Researcher: The target is the EIIA 2 component of a phosphoenolpyruvate-dependent sugar PTS family porter from Treponema.

Target sequence: MLSHLLTPANIKADLESTEKDEVFEEMLEMVVASQPSVDRQDALNALMLREAQQTTGIIPGIAVPHAQCASVRGTAIALGVSRSGVEYDSLDGSPVNFIIMMLFAQGDTESHLQTMKDVANLLQSPDFLKTIMEKKTPQEIFDAVCNFEMSLQG

Starting minibinder sequence: PINEADLDPEDRAAFRSFKKMVAKQIGFMIERDLNPDKEELLAAAKRKLAAVEREIAEAKSESERGSLRQYRLFLQRSIEKLSQ

Here is the predicted structure of the unmutated complex.
Amino acid sequence: MLSHLLTPANIKADLESTEKDEVFEEMLEMVVASQPSVDRQDALNALMLREAQQTTGIIPGIAVPHAQCASVRGTAIALGVSRSGVEYDSLDGSPVNFIIMMLFAQGDTESHLQTMKDVANLLQSPDFLKTIMEKKTPQEIFDAVCNFEMSLQG
Amino acid sequence: PINEADLDPEDRAAFRSFKKMVAKQIGFMIERDLNPDKEELLAAAKRKLAAVEREIAEAKSESERGSLRQYRLFLQRSIEKLSQ
């Protein structure tokens, strides 16, 4: 479950960045703050290279940037909400309002696959993005994610 | 969260179609991540390297140029590994 990987400290309710690379830098600050051993530049480079292969803006209004990074332990996750939208080069050409950033330990295919399955399950709820956009604080966003994940198990 | 059982038939069909679209898109992305095409990866890295070289030449600050050079080095190493 994604909620087991999250705390409000890894959620930014009001992203300031308006372009893809800027938002990666902004969101990586949360990851580095919670895992200081993460090499910021190496993580940023890995995210940018993976994104260059194919956009992760593949669901309307949502992007899922991710990469494997040698300095990451376990799975690091961060959430960001942009009210104004981020220029993301999404498949449907629209801006992105919600970003799930994930960094995986190098070679940990099992955690990579399981985390992406959890993301898929969460994002299958058509009212998820609208509900997230109505929240104002990291705690409220966290509670909403927990609620959506719990509803999937029933 | 919306309960599918509470939707009328038309809305229920749209709900299910959305779920299928999400599962398909993320599933396709996972498959490419786990089974990468080395030629596609190499081409993407080379395109990004060419773009970074232009950005270095156009950079206005030493800080921006320094960051771009670090990314260039990372890309060059990635290309070398993929070309083995």

Modeller: All the structures and binding outcomes here are computed predictions, not measurements.

Researcher: The first mutant is I2L. Binder I2 sits in a loop, touching target D127 and making a backbone hydrogen bond to it. What does leucine do?

Modeller: Predicted binding is essentially unchanged. Leucine keeps both interactions, as might be expected when the hydrogen bond comes from the backbone. The starting sequence remains the working design.

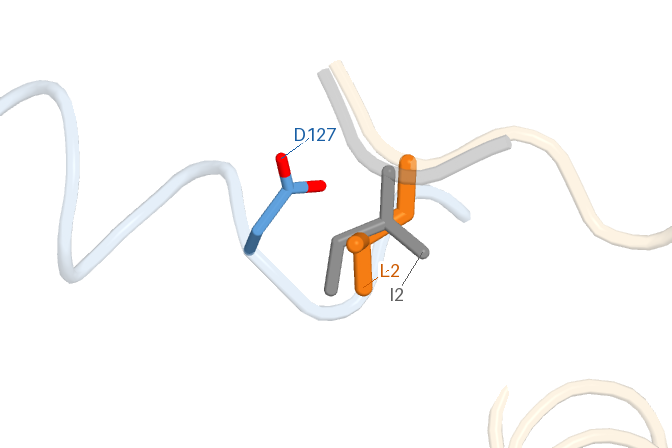
Binder swap I2L beside target D127, with the old side chain in gray, the new one in orange and the target in blue. These views use one predicted model apiece and draw its polar contacts as dashes; the text goes by what most predictions agree on, which may be fewer bonds.

Researcher: What about Q70S, in the binder's helix 3? The glutamine rests against target Q41.

Modeller: That swap is predicted to boost binding, and it enters the working design. Serine still touches target Q41 and adds a hydrogen bond to target N45. The shorter side chain may place its polar group at a better distance for that bond.

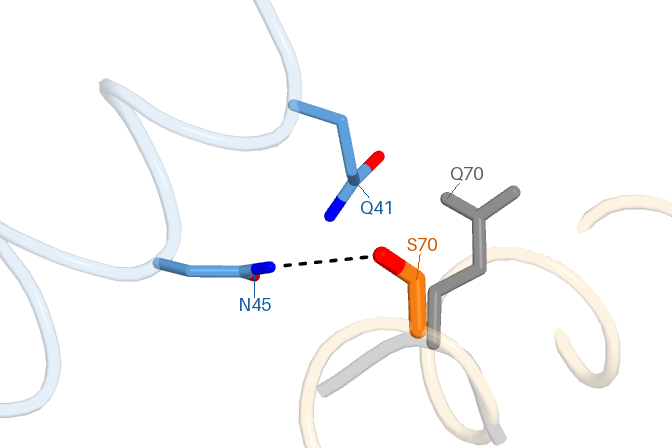
Binder swap Q70S with target Q41 and N45.

Researcher: In helix 1, binder K19 lies against target Q124. How does K19Y fare?

Modeller: It brings a large predicted loss, so lysine stays. Tyrosine still touches target Q124, and binder I26 even gains a contact with target I59, so the contacts don't explain the drop. Losing the positive charge or introducing a rigid ring could be responsible.

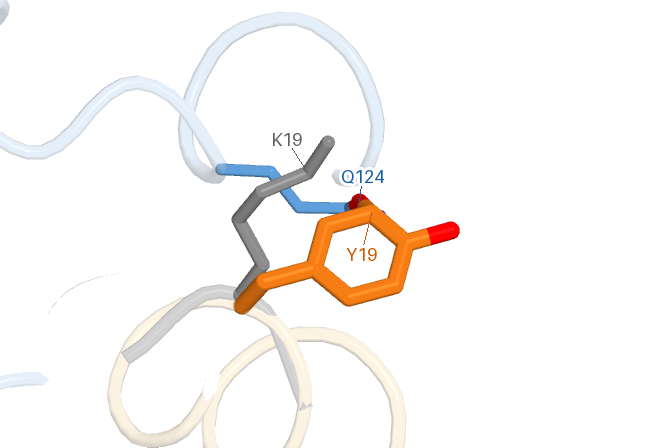
Binder swap K19Y beside target Q124.

Researcher: Its neighbour, binder F18, touches target Q124 and P126. What happens with F18Y?

Modeller: Predicted binding holds about level. The ring meets the same residues, and the added hydroxyl appears to contribute little. The working design keeps F18.

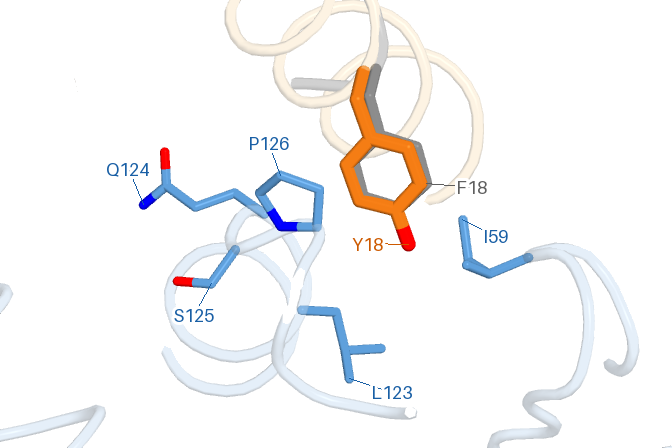
Binder swap F18Y with target I59, L123, Q124, S125 and P126.

Researcher: The next mutant combines S67G and L75R in helix 3. Binder S67 only grazes target Q41, while binder L75 sits against target L49.

Modeller: Predicted binding is reduced, and neither swap is kept. Glycine has no stable contact, and arginine just brushes target M48. Binder S70 loses its interactions with target Q41 and N45, and binder K48 leaves target A52. Glycine may loosen the helix, and arginine puts a charge where a hydrophobic contact was, but their effects can't be separated here.

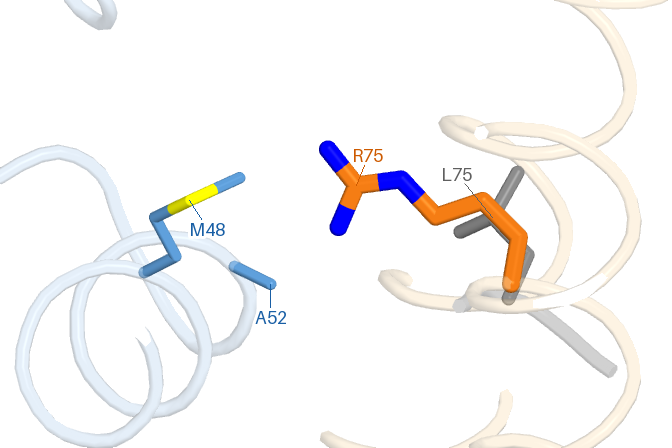
Binder swap L75R with target M48 and A52, the old binder superimposed on the new pose.

Researcher: And L75T alone, replacing that same leucine against target L49?

Modeller: There is no appreciable predicted change, so L75 stays. Threonine makes no lasting contact, and the binder's helix 2 loses its contacts with target A52 and Q53. Meanwhile binder R32 touches target Q53 and hydrogen bonds to its backbone, and binder D33 settles against target R50. These gains may offset the losses. The leucine's contact seems dispensable, so its loss alone probably doesn't account for the previous mutant.

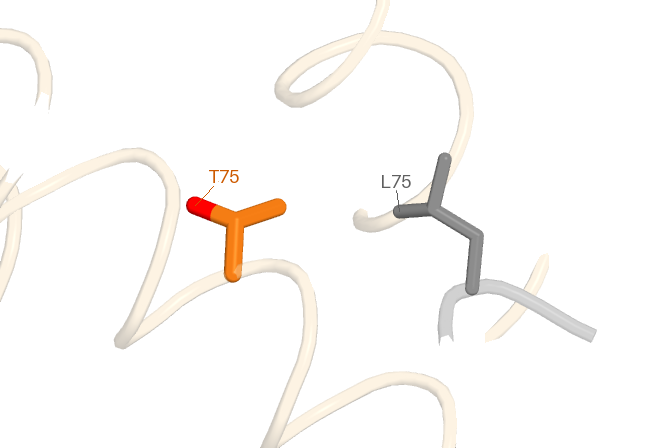
Binder swap L75T, the old binder superimposed on the new pose, with no target residue near enough to draw.

Researcher: In the working design, binder R32 in helix 1 only skims target Q54. What does R32W give?

Modeller: A predicted gain, and W32 is carried forward. Tryptophan lies against target Q53 and Q54 and hydrogen bonds to Q53. Its broad ring and NH group plausibly suit glutamines, which offer both flat surfaces and polar partners.

Other contacts shift too. Binder V22 reaches target A120, binder I26 reaches target I59, and binder Q25 trades its packing against target I58 for a hydrogen bond to that residue's backbone. Binder L41 and A44 leave target Q53. Some of the benefit may therefore come from how helix 1 is seated.

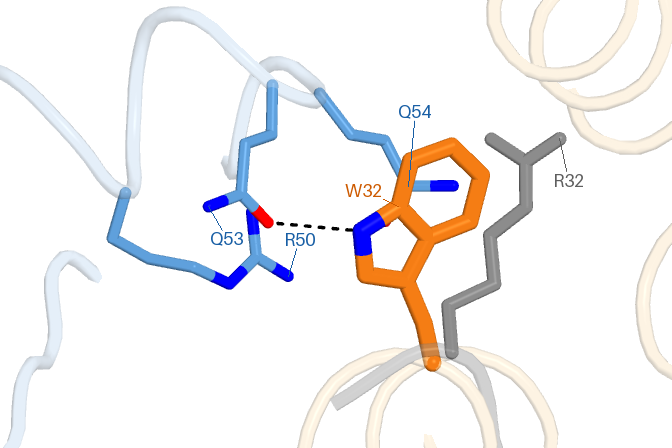
Binder swap R32W with target R50, Q53 and Q54.

Researcher: Binder I26, also in helix 1, now touches target I59, M116, V119 and A120. What about I26A?

Modeller: Predicted binding is about the same, and isoleucine is retained. Alanine reaches only target A120. Binder V22, M29 and I30 also shed contacts, while binder L34 picks up target L113. Removing this much hydrophobic packing would usually cost something, and the contacts don't show why it is tolerated.

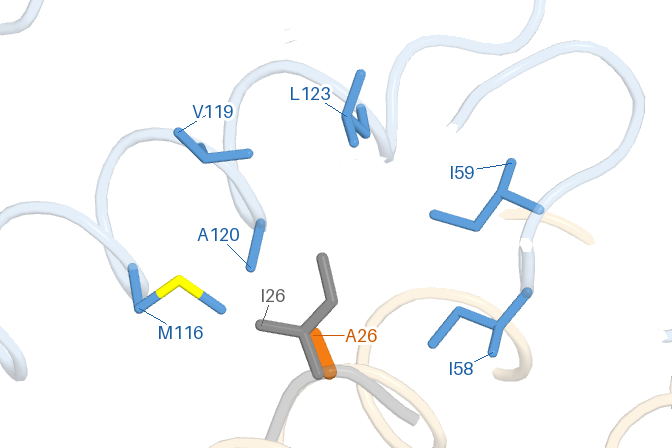
Binder swap I26A among target I58, I59, M116, V119, A120 and L123.

Researcher: On helix 3, binder L73 leans on target L91. How does L73F compare?

Modeller: The prediction hardly moves, so L73 stays. Phenylalanine keeps the contact with target L91, and binder F74 shifts there from target Q54. Binder V22 and I26 lose target A120 and I59, respectively. The larger side chain seems to redistribute packing without improving it.

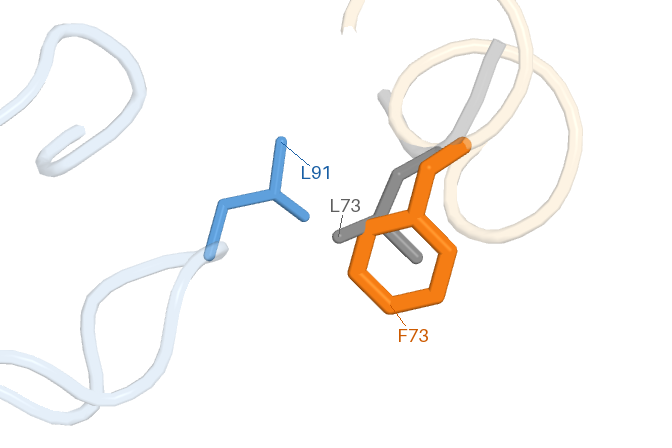
Binder swap L73F beside target L91.

Researcher: Now take K38R with S78D. Binder K38, in helix 2, has no persistent target contact, and binder S78, in helix 3, hydrogen bonds to target Q54.

Modeller: The pair is predicted to diminish binding and is dropped. Arginine remains out of contact, while aspartate keeps the hydrogen bond and presses against target Q54. Binder R77 gains a salt bridge to target D89 and a hydrogen bond to the backbone of target S90, and binder F74 reaches target L91. However, binder V22, Q25 and I26 lose the interactions that arrived with W32. Gains along helix 3 may come at the expense of helix 1, though neither swap can be blamed individually.

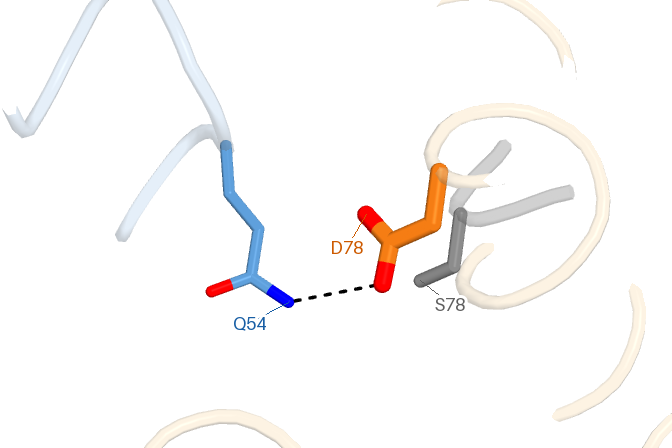
Binder swap S78D beside target Q54.

Researcher: What about W32N with K81D? Binder W32 covers target Q53 and Q54, hydrogen bonding to Q53, and binder K81 in helix 3 lightly brushes target A52 and Q53.

Modeller: This mutant shows a predicted loss, so W32 and K81 remain. Asparagine preserves the hydrogen bond but not the ring's packing, and aspartate has no stable contact. Binder V22, Q25 and I26 again lose their recent interactions, although new contacts appear, including binder L41 with target Q53. This fits the idea that tryptophan's surface matters more than its hydrogen bond, but the charge reversal at binder position 81 could also contribute.

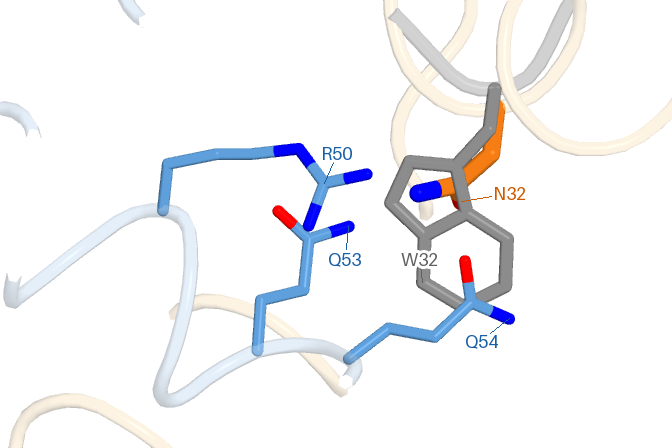
Binder swap W32N with target R50, Q53 and Q54.

Researcher: Back at binder K19, against target Q124, what does K19R do?

Modeller: It leaves predicted binding about where it was, and lysine stays. Arginine keeps the contact, though binder V22 and I26 slip from target A120 and I59. Taken with the tyrosine result, this suggests that the position prefers a long, flexible, positively charged side chain.

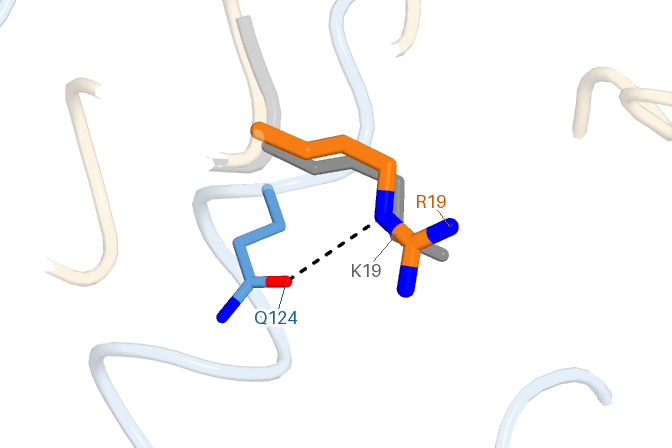
Binder swap K19R beside target Q124.

Researcher: Binder R77, in helix 3, touches target L91. And if the swap is R77Y?

Modeller: Predicted binding is effectively unchanged, so it isn't adopted. Tyrosine touches target Q54, T55 and L91 and hydrogen bonds to the backbone of T55. Binder L34, F74 and K81 gain interactions too, while binder V22 loses target A120. The contacts don't reveal why these additions bring no benefit.

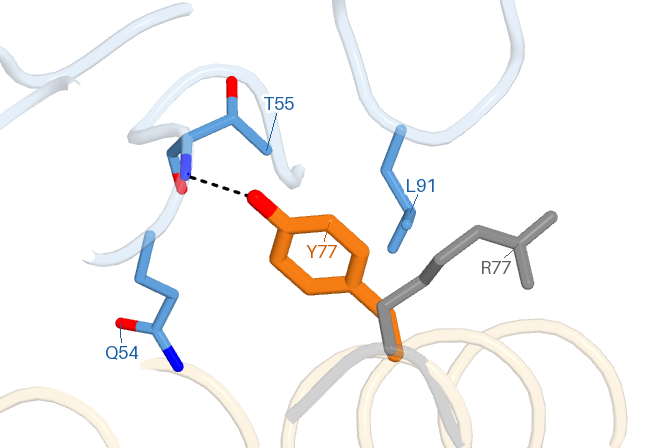
Binder swap R77Y with target Q54, T55 and L91.

Researcher: How about R69E? Binder R69 is in helix 3 and makes no sustained contact with the target.

Modeller: The swap is predicted to be neutral, and R69 stays. Glutamate makes no sustained contact either, so the position is probably too far from the target for its charge to matter much.

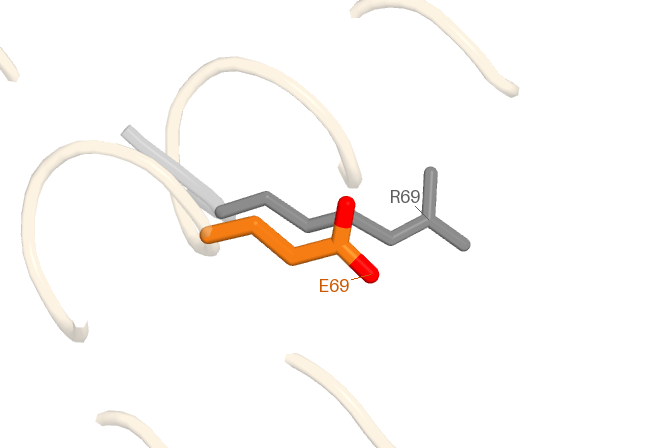
Binder swap R69E, with no target residue near enough to draw.

Researcher: Returning to binder I2, in the loop against target D127, what does I2V give?

Modeller: Neither a predicted gain nor a loss, so isoleucine remains. Like leucine, valine preserves the contact and the backbone hydrogen bond. The exact shape of this aliphatic side chain seems unimportant.

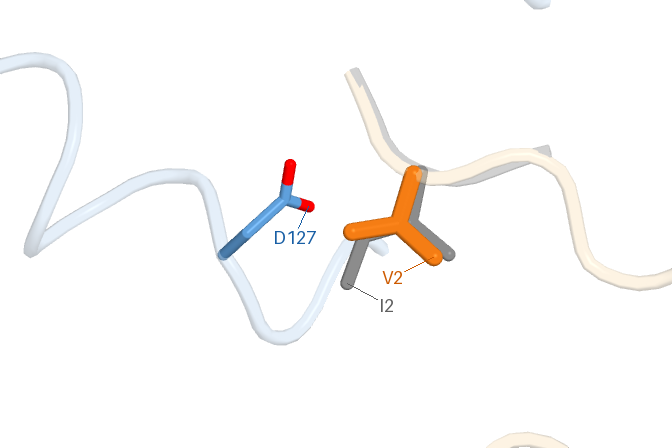
Binder swap I2V beside target D127.

Researcher: Consider I26F with S70H. Binder I26 touches target I59, M116, V119 and A120. Binder S70, in the current pose, only grazes target L91.

Modeller: Predicted binding is improved, and both swaps join the working design. Phenylalanine keeps isoleucine's partners and adds target I58, V64 and L123. Histidine rests against target P60 and L91, and binder F74 also reaches target L91. Binder M29 loses target T56 and M116, and binder W32 gives up its hydrogen bond to target Q53.

The phenyl ring plausibly fills the hydrophobic patch more completely, while histidine spans a gap that serine could not. Neither is assessed alone, and since alanine is tolerated at binder position 26, size there is no simple guide.

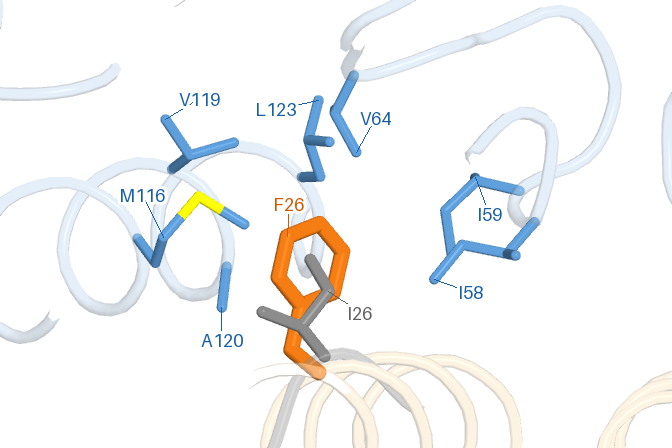
Binder swap I26F among target I58, I59, V64, M116, V119, A120 and L123.

Researcher: How does F18Y behave in this background, where binder F18 still meets target Q124 and P126?

Modeller: Once more, predicted binding is little altered. Tyrosine makes the same contacts, suggesting that either ring serves, and F18 stays.

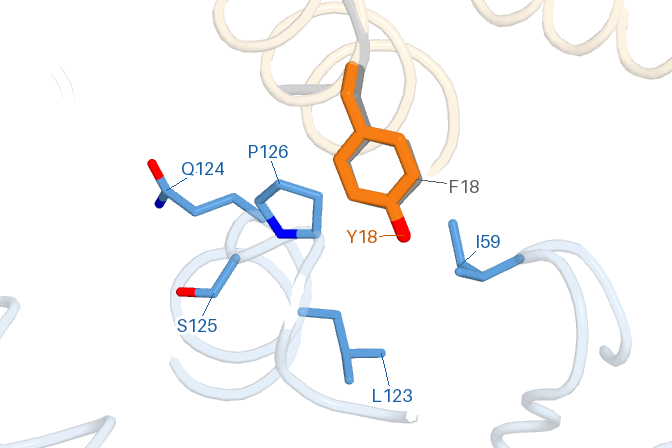
Binder swap F18Y in the updated design, with target I59, L123, Q124, S125 and P126.

Researcher: What about P1I with M29Q? Binder P1, in the opening loop, touches target F148 and S151, and binder M29, in helix 1, lies against target I58 and H66.

Modeller: Predicted binding is sharply reduced, and both swaps are discarded. The mutant can't be placed reliably on the target, so its contacts are unknown. A polar amide may be a poor substitute for methionine beside target I58, or replacing proline may disturb the loop. Either or both could be responsible.

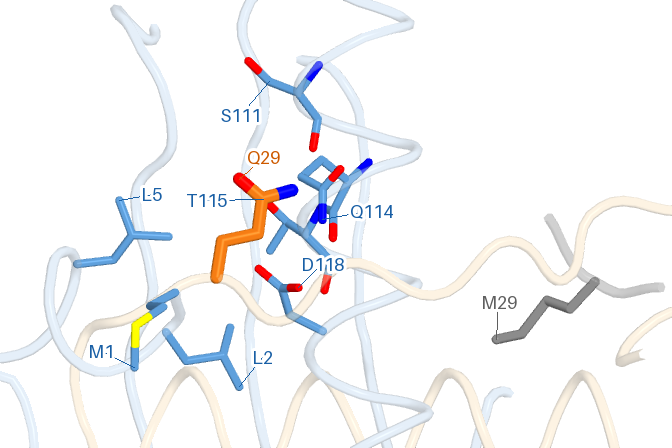
Binder swap M29Q, the mutant superimposed on the earlier design's pose, with target M1, L2, L5, S111, Q114, T115 and D118.

Researcher: Which design comes out best overall?

Modeller: The one carrying I26F, R32W and Q70H, the last reached by way of serine. Its predicted binding is greatly improved over the start, and its interface is modelled with confidence.

Final sequence: PINEADLDPEDRAAFRSFKKMVAKQFGFMIEWDLNPDKEELLAAAKRKLAAVEREIAEAKSESERGSLRHYRLFLQRSIEKLSQ

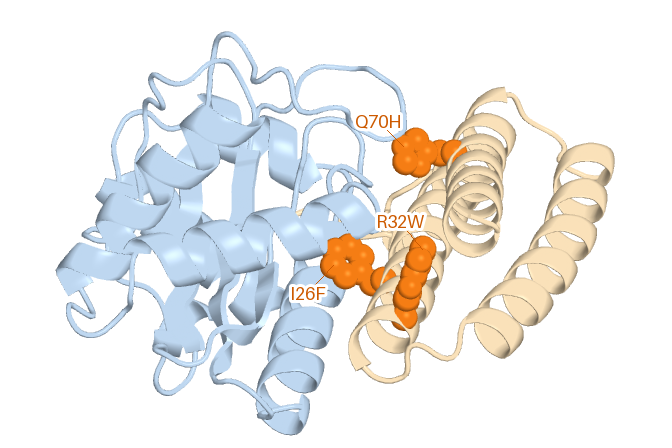
The final complex, with the target in pale blue, the binder in pale orange and side chains that differ from the start as orange spheres.

Researcher: So what does this target want from a binder?

Modeller: The predictions favor an interface built on helix 1, with hydrophobic binder residues V22, F26, M29 and I30 covering the target surface around I58, I59, V64 and the helix from L113 to L123. Beside this core, they favor a broad aromatic ring at binder position 32, against target Q53 and Q54. Binder D33 forms a salt bridge with target R50 and hydrogen bonds to target H66 and H112, although no swap tests its importance.

Near target Q124 and P126, phenylalanine or tyrosine suits binder position 18, and lysine or arginine suits position 19. In the loop, isoleucine, leucine and valine serve equally at binder position 2. Helix 3 adds a second patch, with binder H70, L73, F74 and R77 gathered around target L91, and binder S78 hydrogen bonded to target Q54. Aromatic rings at binder position 73 or 77 bring no further predicted gain.

The predictions weigh most heavily against K19Y and the P1I and M29Q pair. They also disfavor S67G with L75R, K38R with S78D, and W32N with K81D. Extra contacts alone do not ensure better predicted binding, so additions at the edges are best weighed against what helix 1 gives up.